# Mutating a minibinder against a Cro/C1-type HTH protein

The target is a Cro/C1-type HTH DNA-binding domain-containing protein.

Target sequence: MDKYKINEYLYRLNVVEYSAARKIIPKVLDISLNTFHNYRNIKIDSETDIPYGIIRKLEILFDVKRGDLENFQLKGKDLKTLIYSEKGK

Starting binder sequence: EETFVIEFAGGEVNSEFIDKLADKLEELSDGDDIQIVPEKEEEDGDTIEYAIEIKVGDDIILRFFFRAKKDSKQDRVVKFIARQVKDALEERNQ

Predicted structure:
């Protein structure tokens, strides 16, 4: 299972759009073709992440909402909760 | 629509496979609205099977089901699929 839904959105394109996207997206992102290939194939259990700025650009390119490219969830408490949980003890 | 079963050794229907197939189908077509729709399917037991639908517009014209086989090569499978798509497009355009 892929960590990011990049392949999923690419597979919605026809073959003309698909081939064009594979050339255009790396250029817009200012990354190599190999780097884009690697981003497409990061697996869900990998510790590797795509840089946040790249993710924001991909969300624009695929016309999707923030977070829609992620197959994972980040969980945690807000900072004030963490600070005051120690004080309230 | 036609359905094929392909024995495909050592490989997955992965992004590299789809990239090669898309390049070949783009080369074959003269702007046809061809889409490759991959699916990953599992049956009971240890076998992982993959499926690909080939669409023109909204119409599924071909389906390919893949089973593991040790000696098949990815490029040969891509060429076979491309031939079937070409034949289907020619028949459709008559």
């Amino acid at each position: 299972m892929d960590k990011y839904k990049i392949n999923e959105y690419l597979y919605r394109l026809n073959v003309v759009e698909y081939s064009a996207a594979r050339k255009i997206i790396p250029k817009v992102l200012d990354i190599s073709l190999n780097t884009f290939h690697n981003y497409r194939n990061i697996k869900i259990d990998s510790e590797t992440d795509i840089p946040y700025g790249i993710i924001r650009k991909l969300e624009i390119l695929f016309d999707v909402k923030r977070g829609d490219l992620e197959n994972f969830q980040l969980k945690g408490k807000d900072l004030k909760t963490l600070i005051y949980s120690e004080k309230g003890k | 629509e036609e359905t094929f079963v392909i024995e495909f050794a050592g490989g997955e229907v992965n992004s590299e496979f789809i990239d090669k197939l898309a390049d070949k189908l783009e080369e074959l077509s003269d702007g046809d609205d061809i889409q490759i729709v991959p699916e990953k399917e599992e049956e009971d037991g240890d076998t992982i099977e993959y499926a690909i639908e080939i669409k023109v517009g909204d119409d599924i014209i071909l389906r390919f089901f893949f089973r593991a086989k040790k000696d098949s090569k990815q490029d040969r499978v891509v060429k076979f699929i491309a031939r079937q798509v070409k034949d289907a497009l020619e028949e459709r355009n008559q």

Every structure here is predicted, and every binding outcome is computed rather than measured.

## Step 1: p.Glu41Pro

Binder Glu41, in strand 2, makes no lasting contact with the target. After p.Glu41Pro, the predicted affinity for the target is about the same. Proline makes no lasting contact either. It often disrupts strands because it lacks a backbone amide hydrogen, but this position appears to tolerate it. The starting design is retained.

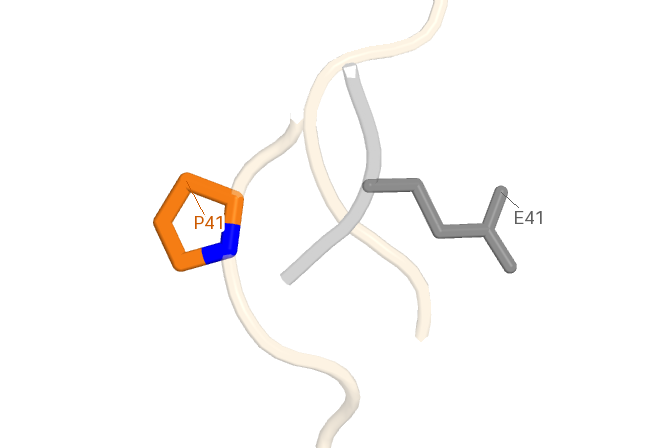
The site of p.Glu41Pro, with the old binder laid onto the new pose, the old side chain gray and the new one orange; target residues, blue in close-ups, are too distant to appear. Each close-up shows one of several predicted models, with close polar atoms joined by dashes; only those that persist from model to model count as bonds in the text.

## Step 2: p.Asn14Thr + p.Glu53Asp + p.Lys70Glu

Binder Asn14, in a loop, grazes target Tyr11, while Glu53 in strand 3 and Lys70 in another loop have no stable target partner. The binder is modified through these three mutations, and its predicted affinity rises.

None of the new residues holds a contact with the target, so the contacts do not explain the gain, and no single mutation can be credited. All three are carried forward.

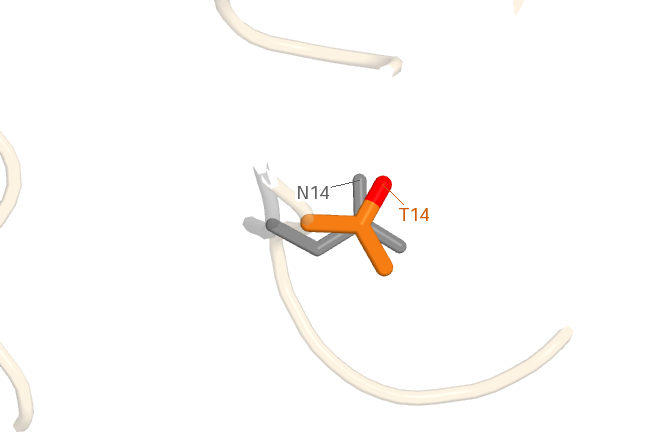
The site of p.Asn14Thr, with no target residue near enough to draw.

## Step 3: p.Leu25Tyr + p.Glu26Pro

In binder helix 1, Leu25 rests against target Val15, and Glu26 lies against target Val16 and hydrogen-bonds to Ser19. The p.Leu25Tyr + p.Glu26Pro variant is predicted to engage the target far less strongly than the best design so far.

It cannot be placed reliably on the target and is dropped. Proline may distort the helix, and tyrosine may be too bulky for the space beside target Val15.

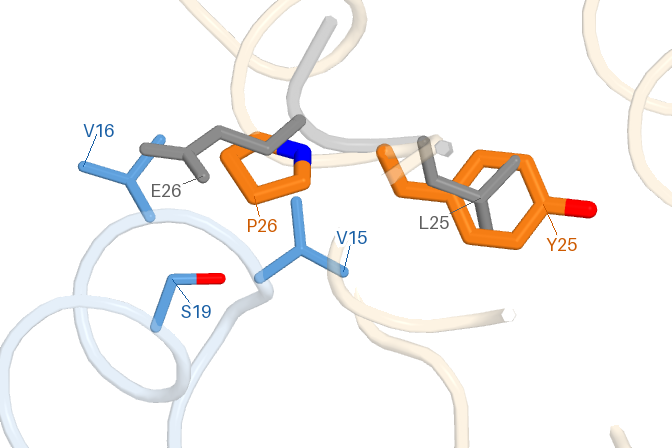
The p.Leu25Tyr + p.Glu26Pro variant laid onto the earlier pose, beside target Val15, Val16 and Ser19.

## Step 4: p.Ala22Glu + p.Glu26Tyr + p.Ile34Val

Binder Ala22, in helix 1, sits against target Tyr18, and binder Glu26 meets target Val16 and Ser19. Ile34, in strand 2, both touches target Val15 and shares a backbone hydrogen bond with it. After the three mutations, the computed affinity is much lower.

No dependable pose emerges, and the set is discarded. One plausible cause is that a long, charged glutamate fits poorly where a methyl group meets an aromatic ring, although the other changes may contribute.

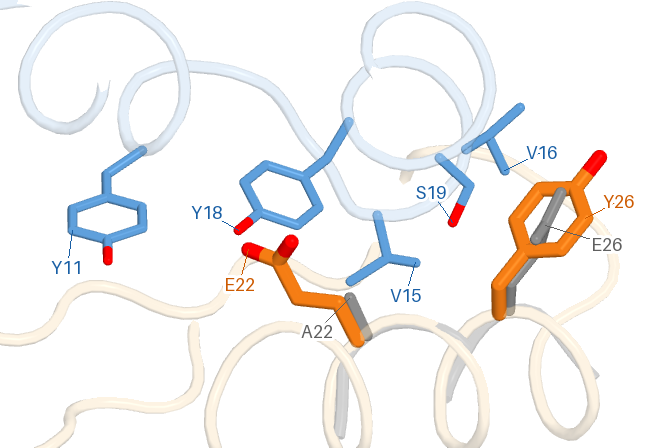
Mutations p.Ala22Glu + p.Glu26Tyr laid onto the earlier pose, with target Tyr11, Val15, Val16, Tyr18 and Ser19.

## Step 5: p.Ile18Asn + p.Leu25Gln

Two hydrophobic residues of binder helix 1 change: Ile18, which nestles against target Tyr11 and Tyr18, and Leu25, which touches target Val15. With the binder modified by p.Ile18Asn + p.Leu25Gln, its predicted affinity falls sharply.

The bound arrangement is too uncertain to show new contacts. Amides are costly to bury without hydrogen-bond partners, so they probably suit this nonpolar surface poorly. Neither is kept.

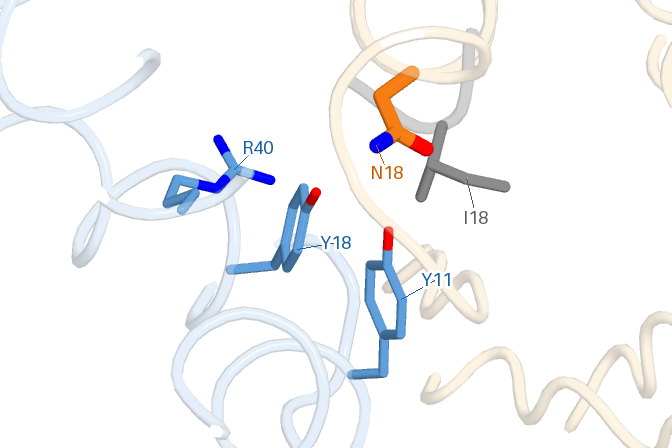
Mutation p.Ile18Asn laid onto the earlier pose, with target Tyr11, Tyr18 and Arg40.

## Step 6: p.Ile34Val + p.Glu39Leu

In binder strand 2, Ile34 holds target Val15 through packing and a backbone hydrogen bond, whereas Glu39 has no regular target contact. The p.Ile34Val + p.Glu39Leu variant is predicted to engage the target more strongly than the best design so far.

Val34 preserves both interactions, as suits another β-branched, strand-favoring residue, and Leu39 gains none. The source of the improvement is therefore unclear, but valine now looks an unlikely sole cause of the loss in step 4. Both mutations are carried forward.

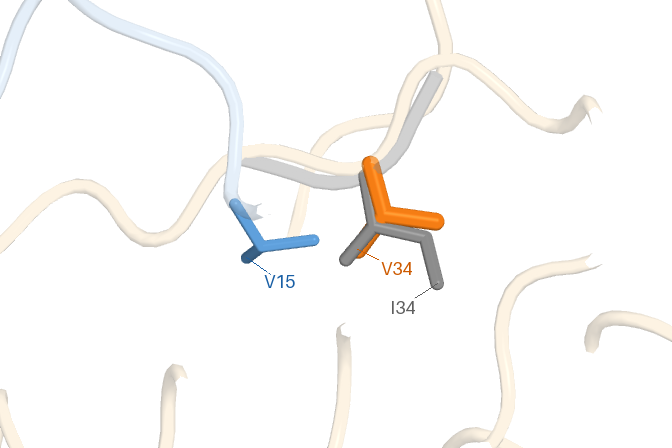
Mutation p.Ile34Val beside target Val15.

## Step 7: p.Asp33Asn

Binder Asp33, in the loop before strand 2, hydrogen-bonds to target Asn14. After p.Asp33Asn, the modelled affinity is essentially unchanged. Asn33 bonds to the same partner, suggesting that this contact needs a polar group but no negative charge. The design keeps Asp33.

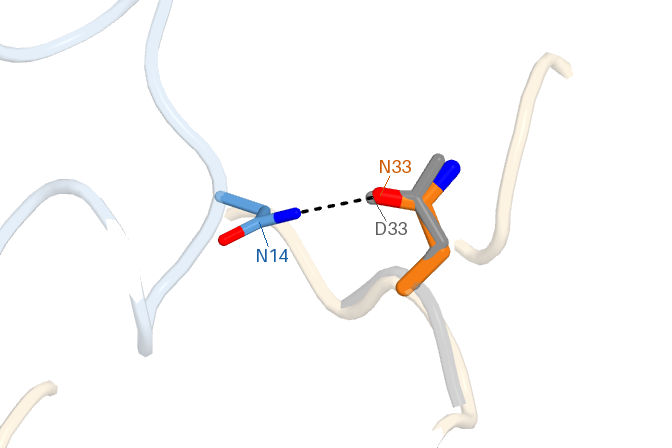
Mutation p.Asp33Asn beside target Asn14.

## Step 8: p.Ala22Met + p.Asp23Glu + p.Ile36Phe

On binder helix 1, Ala22 touches target Tyr18, and Asp23 forms a hydrogen bond with target Ser19 and a salt bridge with Arg22. Binder Ile36, in strand 2, leans on target Val15. These three mutations modify the binder, and its predicted affinity falls steeply.

Met22 reaches target Val15 and Tyr18, and Glu23 keeps the salt bridge, but Phe36 only brushes target Tyr11 and Leu13. Elsewhere, binder Glu26 loses its packing against target Val16, and binder Gln35 loses its bond to the backbone of target Tyr11. The larger side chains may together push the surfaces out of fit. None is kept.

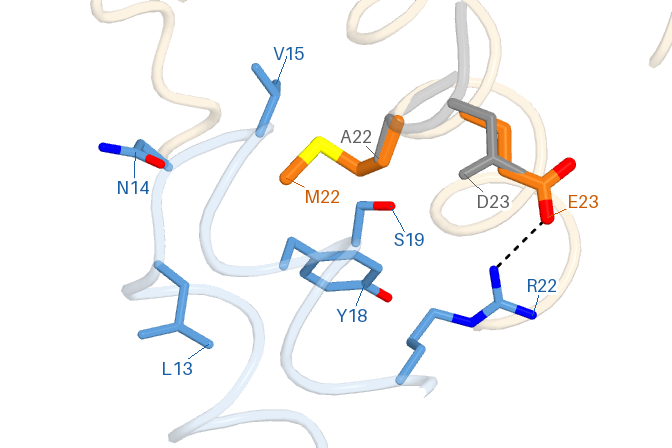
Mutations p.Ala22Met + p.Asp23Glu with target Leu13, Asn14, Val15, Tyr18, Ser19 and Arg22.

## Step 9: p.Phe66Ile

Binder Phe66 lies in strand 4, without a persistent target contact. The p.Phe66Ile variant is predicted to engage the target more strongly than the best design so far.

Ile66 also stays off the interface, so the effect is presumably indirect. Isoleucine favors strands and might help the fold that supports the binding face. The mutation is carried forward.

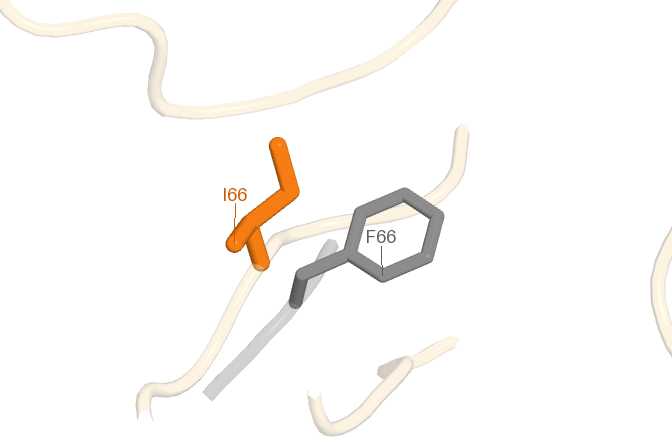
The site of p.Phe66Ile, with no target residue near enough to draw.

## Step 10: p.Ala22Ser + p.Gln35Arg + p.Glu41Pro

Binder Ala22 contacts target Tyr18. In strand 2, Gln35 hydrogen-bonds to the backbone of target Tyr11 and lies against target Asn14, while Glu41 has no lasting partner. After the three mutations, the predicted affinity is lower.

Ser22 still meets the tyrosine, and Pro41 remains uninvolved. Arg35 rests on target Leu13 and Asn14 but lacks the backbone bond. Since Pro41 alone is neutral in step 1, that missing bond or the added polarity at position 22 is the likelier cause. The set is rejected.

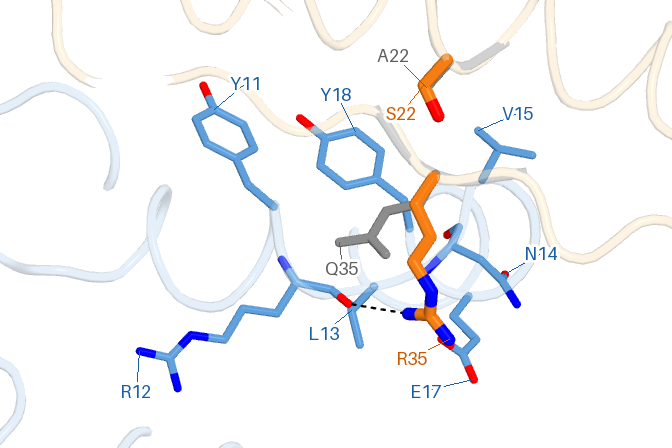
Mutations p.Ala22Ser + p.Gln35Arg with target Tyr11, Arg12, Leu13, Asn14, Val15, Glu17 and Tyr18.

## Step 11: p.Ser29Arg + p.Asp33Asn

Two binder loop residues change: Ser29, which skims target Val15, and Asp33, which hydrogen-bonds to target Asn14. The binder is modified through this pair, and its computed affinity falls.

Arg29 finds no stable partner, and Asn33 now only grazes target Asn14. Because Asn33 alone keeps its bond in step 7, the arginine may be shifting the loop. Neither mutation is retained.

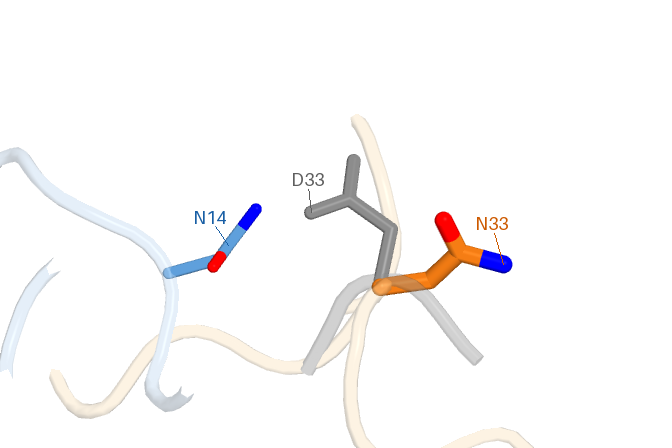
Mutation p.Asp33Asn with target Asn14.

## Step 12: p.Gln35Asn

Binder Gln35 reaches the backbone of target Tyr11 and lies along target Asn14. The p.Gln35Asn variant, one methylene shorter, is predicted to engage the target far less strongly than the best design so far.

Asn35 still touches target Asn14 but bonds to the backbone of Arg12 and Leu13 instead, and binder Asp19 gains packing against target Tyr18. As with arginine in step 10, the Tyr11 bond disappears, which suggests that glutamine's particular reach matters and that other contacts do not compensate. Gln35 stays.

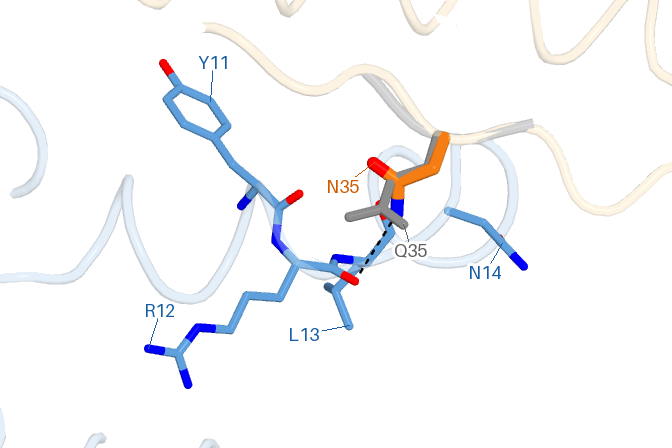
Mutation p.Gln35Asn with target Tyr11, Arg12, Leu13 and Asn14.

## Step 13: p.Asp19Glu + p.Asp23Asn + p.Ile36Asn

Binder Asp19, in helix 1, forms salt bridges with target Arg22 and Arg40, lies against the former and hydrogen-bonds to target Tyr18. Binder Asp23 also pairs with Arg22, and Ile36 touches target Val15. After the three mutations, the predicted affinity is far lower.

The variant has no trustworthy pose and is dropped. Lengthening one acid, neutralizing another and making a hydrophobic contact polar could each be harmful, and their effects cannot be separated.

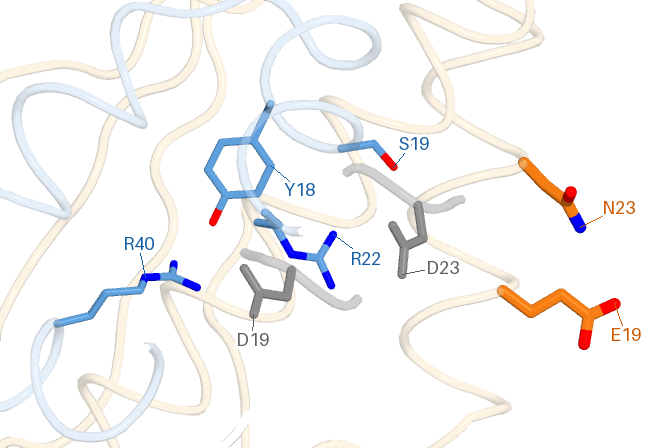
Mutations p.Asp19Glu + p.Asp23Asn laid onto the earlier pose, with target Tyr18, Ser19, Arg22 and Arg40.

## Step 14: p.Glu16Asp + p.Asp33Asn

Binder Glu16, in helix 1, makes marginal contact with target His37, and binder Asp33 bonds to target Asn14. With the binder modified at both positions, its predicted affinity holds roughly steady.

Asp16 forms a hydrogen bond to His37, and Asn33 maintains the loop's bond. The added bond brings no evident benefit, perhaps because it merely replaces bonds to water. The pair is not adopted.

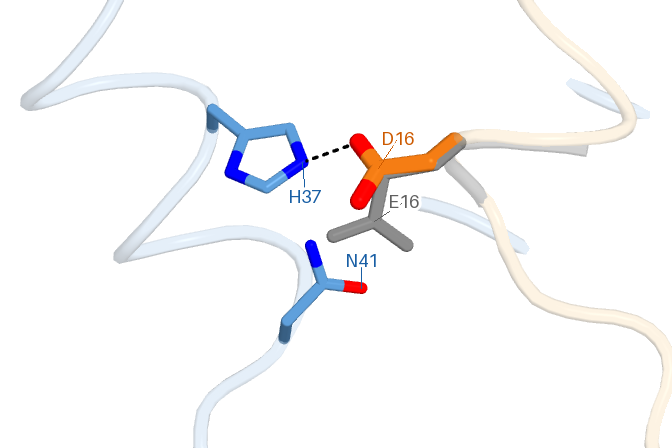
Mutation p.Glu16Asp with target His37 and Asn41.

## Step 15: p.Asp19Asn + p.Asp23Glu

Binder Asp19 and Asp23 both pair with target Arg22, and Asp19 also engages target Arg40 and Tyr18. The p.Asp19Asn + p.Asp23Glu variant is expected to bind much less strongly than the best design so far.

Asn19 hydrogen-bonds to target Tyr18 and Arg22 and still lies against Arg22, but both its salt bridges are gone. Glu23 retains its own. The lost charge between two arginines is the likely cause, though the longer Glu23 may share responsibility. Both aspartates stay.

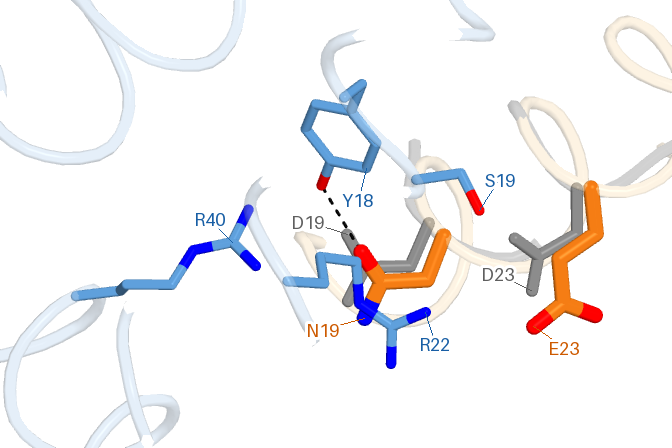
Mutations p.Asp19Asn + p.Asp23Glu with target Tyr18, Ser19, Arg22 and Arg40.

## Step 16: p.Asp33Asn

Binder Asp33, the partner of target Asn14, is again changed alone, now in a design carrying Ile66. After p.Asp33Asn, the predicted affinity is about the same. The hydrogen bond persists as in step 7, supporting the view that the charge is dispensable. Asp33 remains.

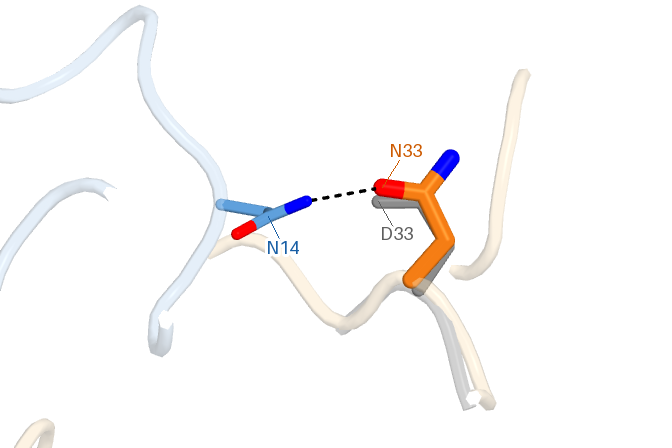
Mutation p.Asp33Asn next to target Asn14.

## Step 17: p.Thr3Glu

Binder Thr3, in strand 1, has no sustained target contact. It is through p.Thr3Glu that the binder is modified, and its computed affinity holds about level. Glu3 likewise finds no partner, so its charge probably lies too far from the target's arginines to matter. The mutation is not kept.

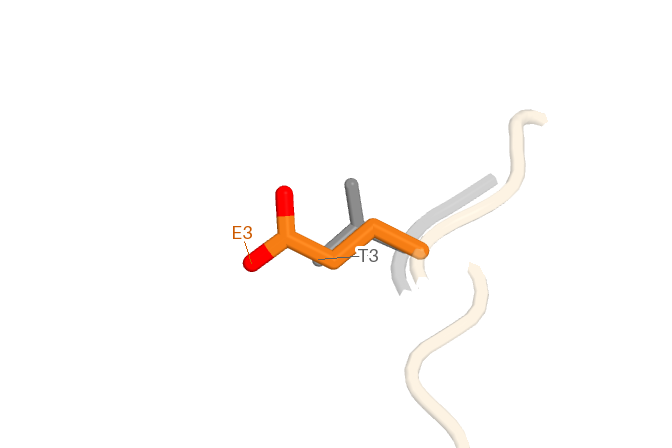
The site of p.Thr3Glu, with no target residue near enough to draw.

## Step 18: p.Glu16Asp

Binder Glu16, which lightly touches target His37, now changes alone. The p.Glu16Asp variant is predicted to engage the target less strongly than the best design so far.

Asp16 again hydrogen-bonds to His37. Aspartate's weaker helix preference may offset that bond, but the contacts do not explain why the mutation is neutral alongside Asn33 in step 14. Glu16 stays.

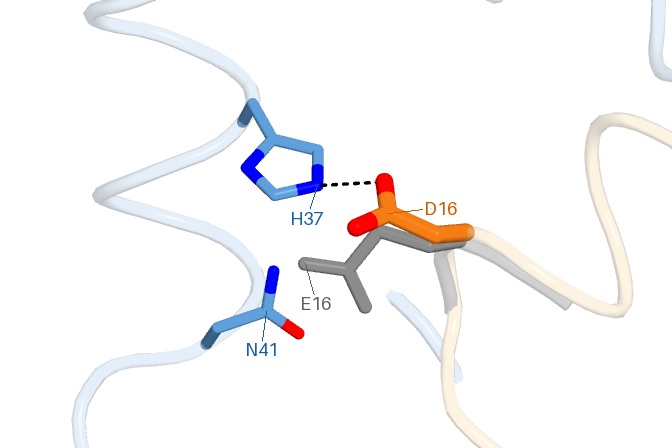
Mutation p.Glu16Asp near target His37 and Asn41.

## Step 19: p.Ile18Val + p.Asp23Glu + p.Val34Asn

Binder Ile18 sits against target Tyr11 and Tyr18, Asp23 pairs with target Arg22, and Val34 holds target Val15 through packing and a backbone bond. After the three mutations, the predicted affinity is much lower.

No reliable complex is obtained, and the set is discarded. Val18 may cover the tyrosines less fully, and Asn34 puts a polar group at a hydrophobic contact. Glu23 also features in the large losses of steps 8 and 15, but is never tested alone.

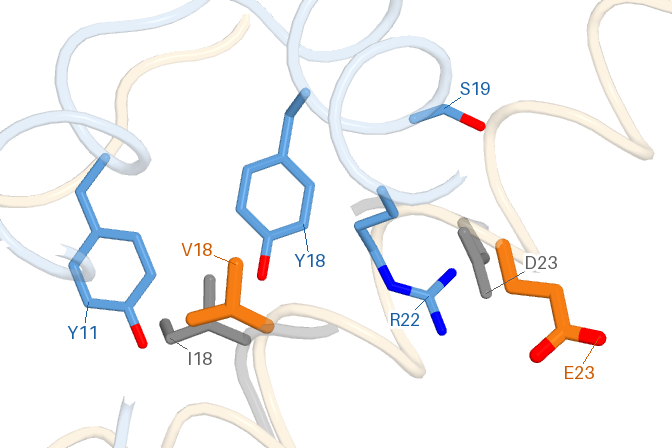
Mutations p.Ile18Val + p.Asp23Glu laid onto the earlier pose, with target Tyr11, Tyr18, Ser19 and Arg22.

## The resulting design

The best design overall comes from step 9 and carries p.Asn14Thr + p.Ile34Val + p.Glu39Leu + p.Glu53Asp + p.Phe66Ile + p.Lys70Glu. It is predicted to bind far better than the starting design, and its interface is modelled with confidence.

Final binder sequence: EETFVIEFAGGEVTSEFIDKLADKLEELSDGDDVQIVPLKEEEDGDTIEYAIDIKVGDDIILRFFIRAKEDSKQDRVVKFIARQVKDALEERNQ

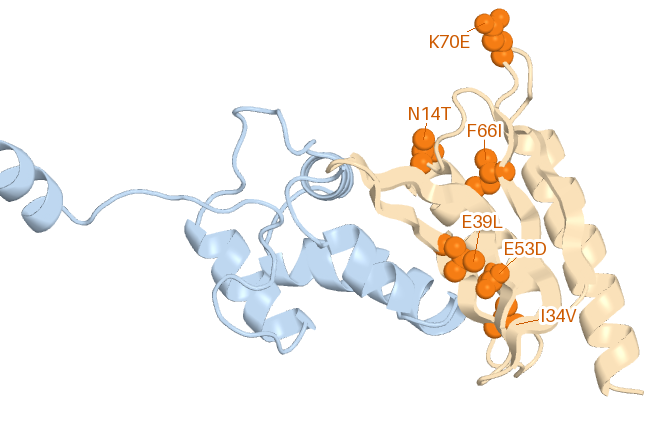
The whole final complex, with the target pale blue, the binder pale orange and side chains that differ from the start as orange spheres.

## What this target wants from a binder

The predictions favor a compact hydrophobic face built from helix 1 and strand 2. Binder Leu25, Val34 and Ile36 gather around target Val15, with Val34 also bonding to its backbone, while binder Ile18, a small Ala22 and Pro38 cover target Tyr11 and Tyr18.

Around this face, they favor aspartates at binder positions 19 and 23, opposite target Arg22 and, for position 19, Arg40. Position 35 does best as a glutamine that reaches the backbone of target Tyr11. Binder Ser15, Glu26 and Asp33 add hydrogen bonds to target Asn41, Ser19 and Asn14 respectively, and position 33 also accepts asparagine.

The predictions disfavor shortening Gln35. On the less certain evidence of combined mutations, they also disfavor polar or bulky replacements in the hydrophobic face, proline in helix 1 and loss of charge at position 19. An extra hydrogen bond is no assurance of improvement. Every predicted gain here leaves the main contacts intact and comes with conservative changes or changes away from the interface.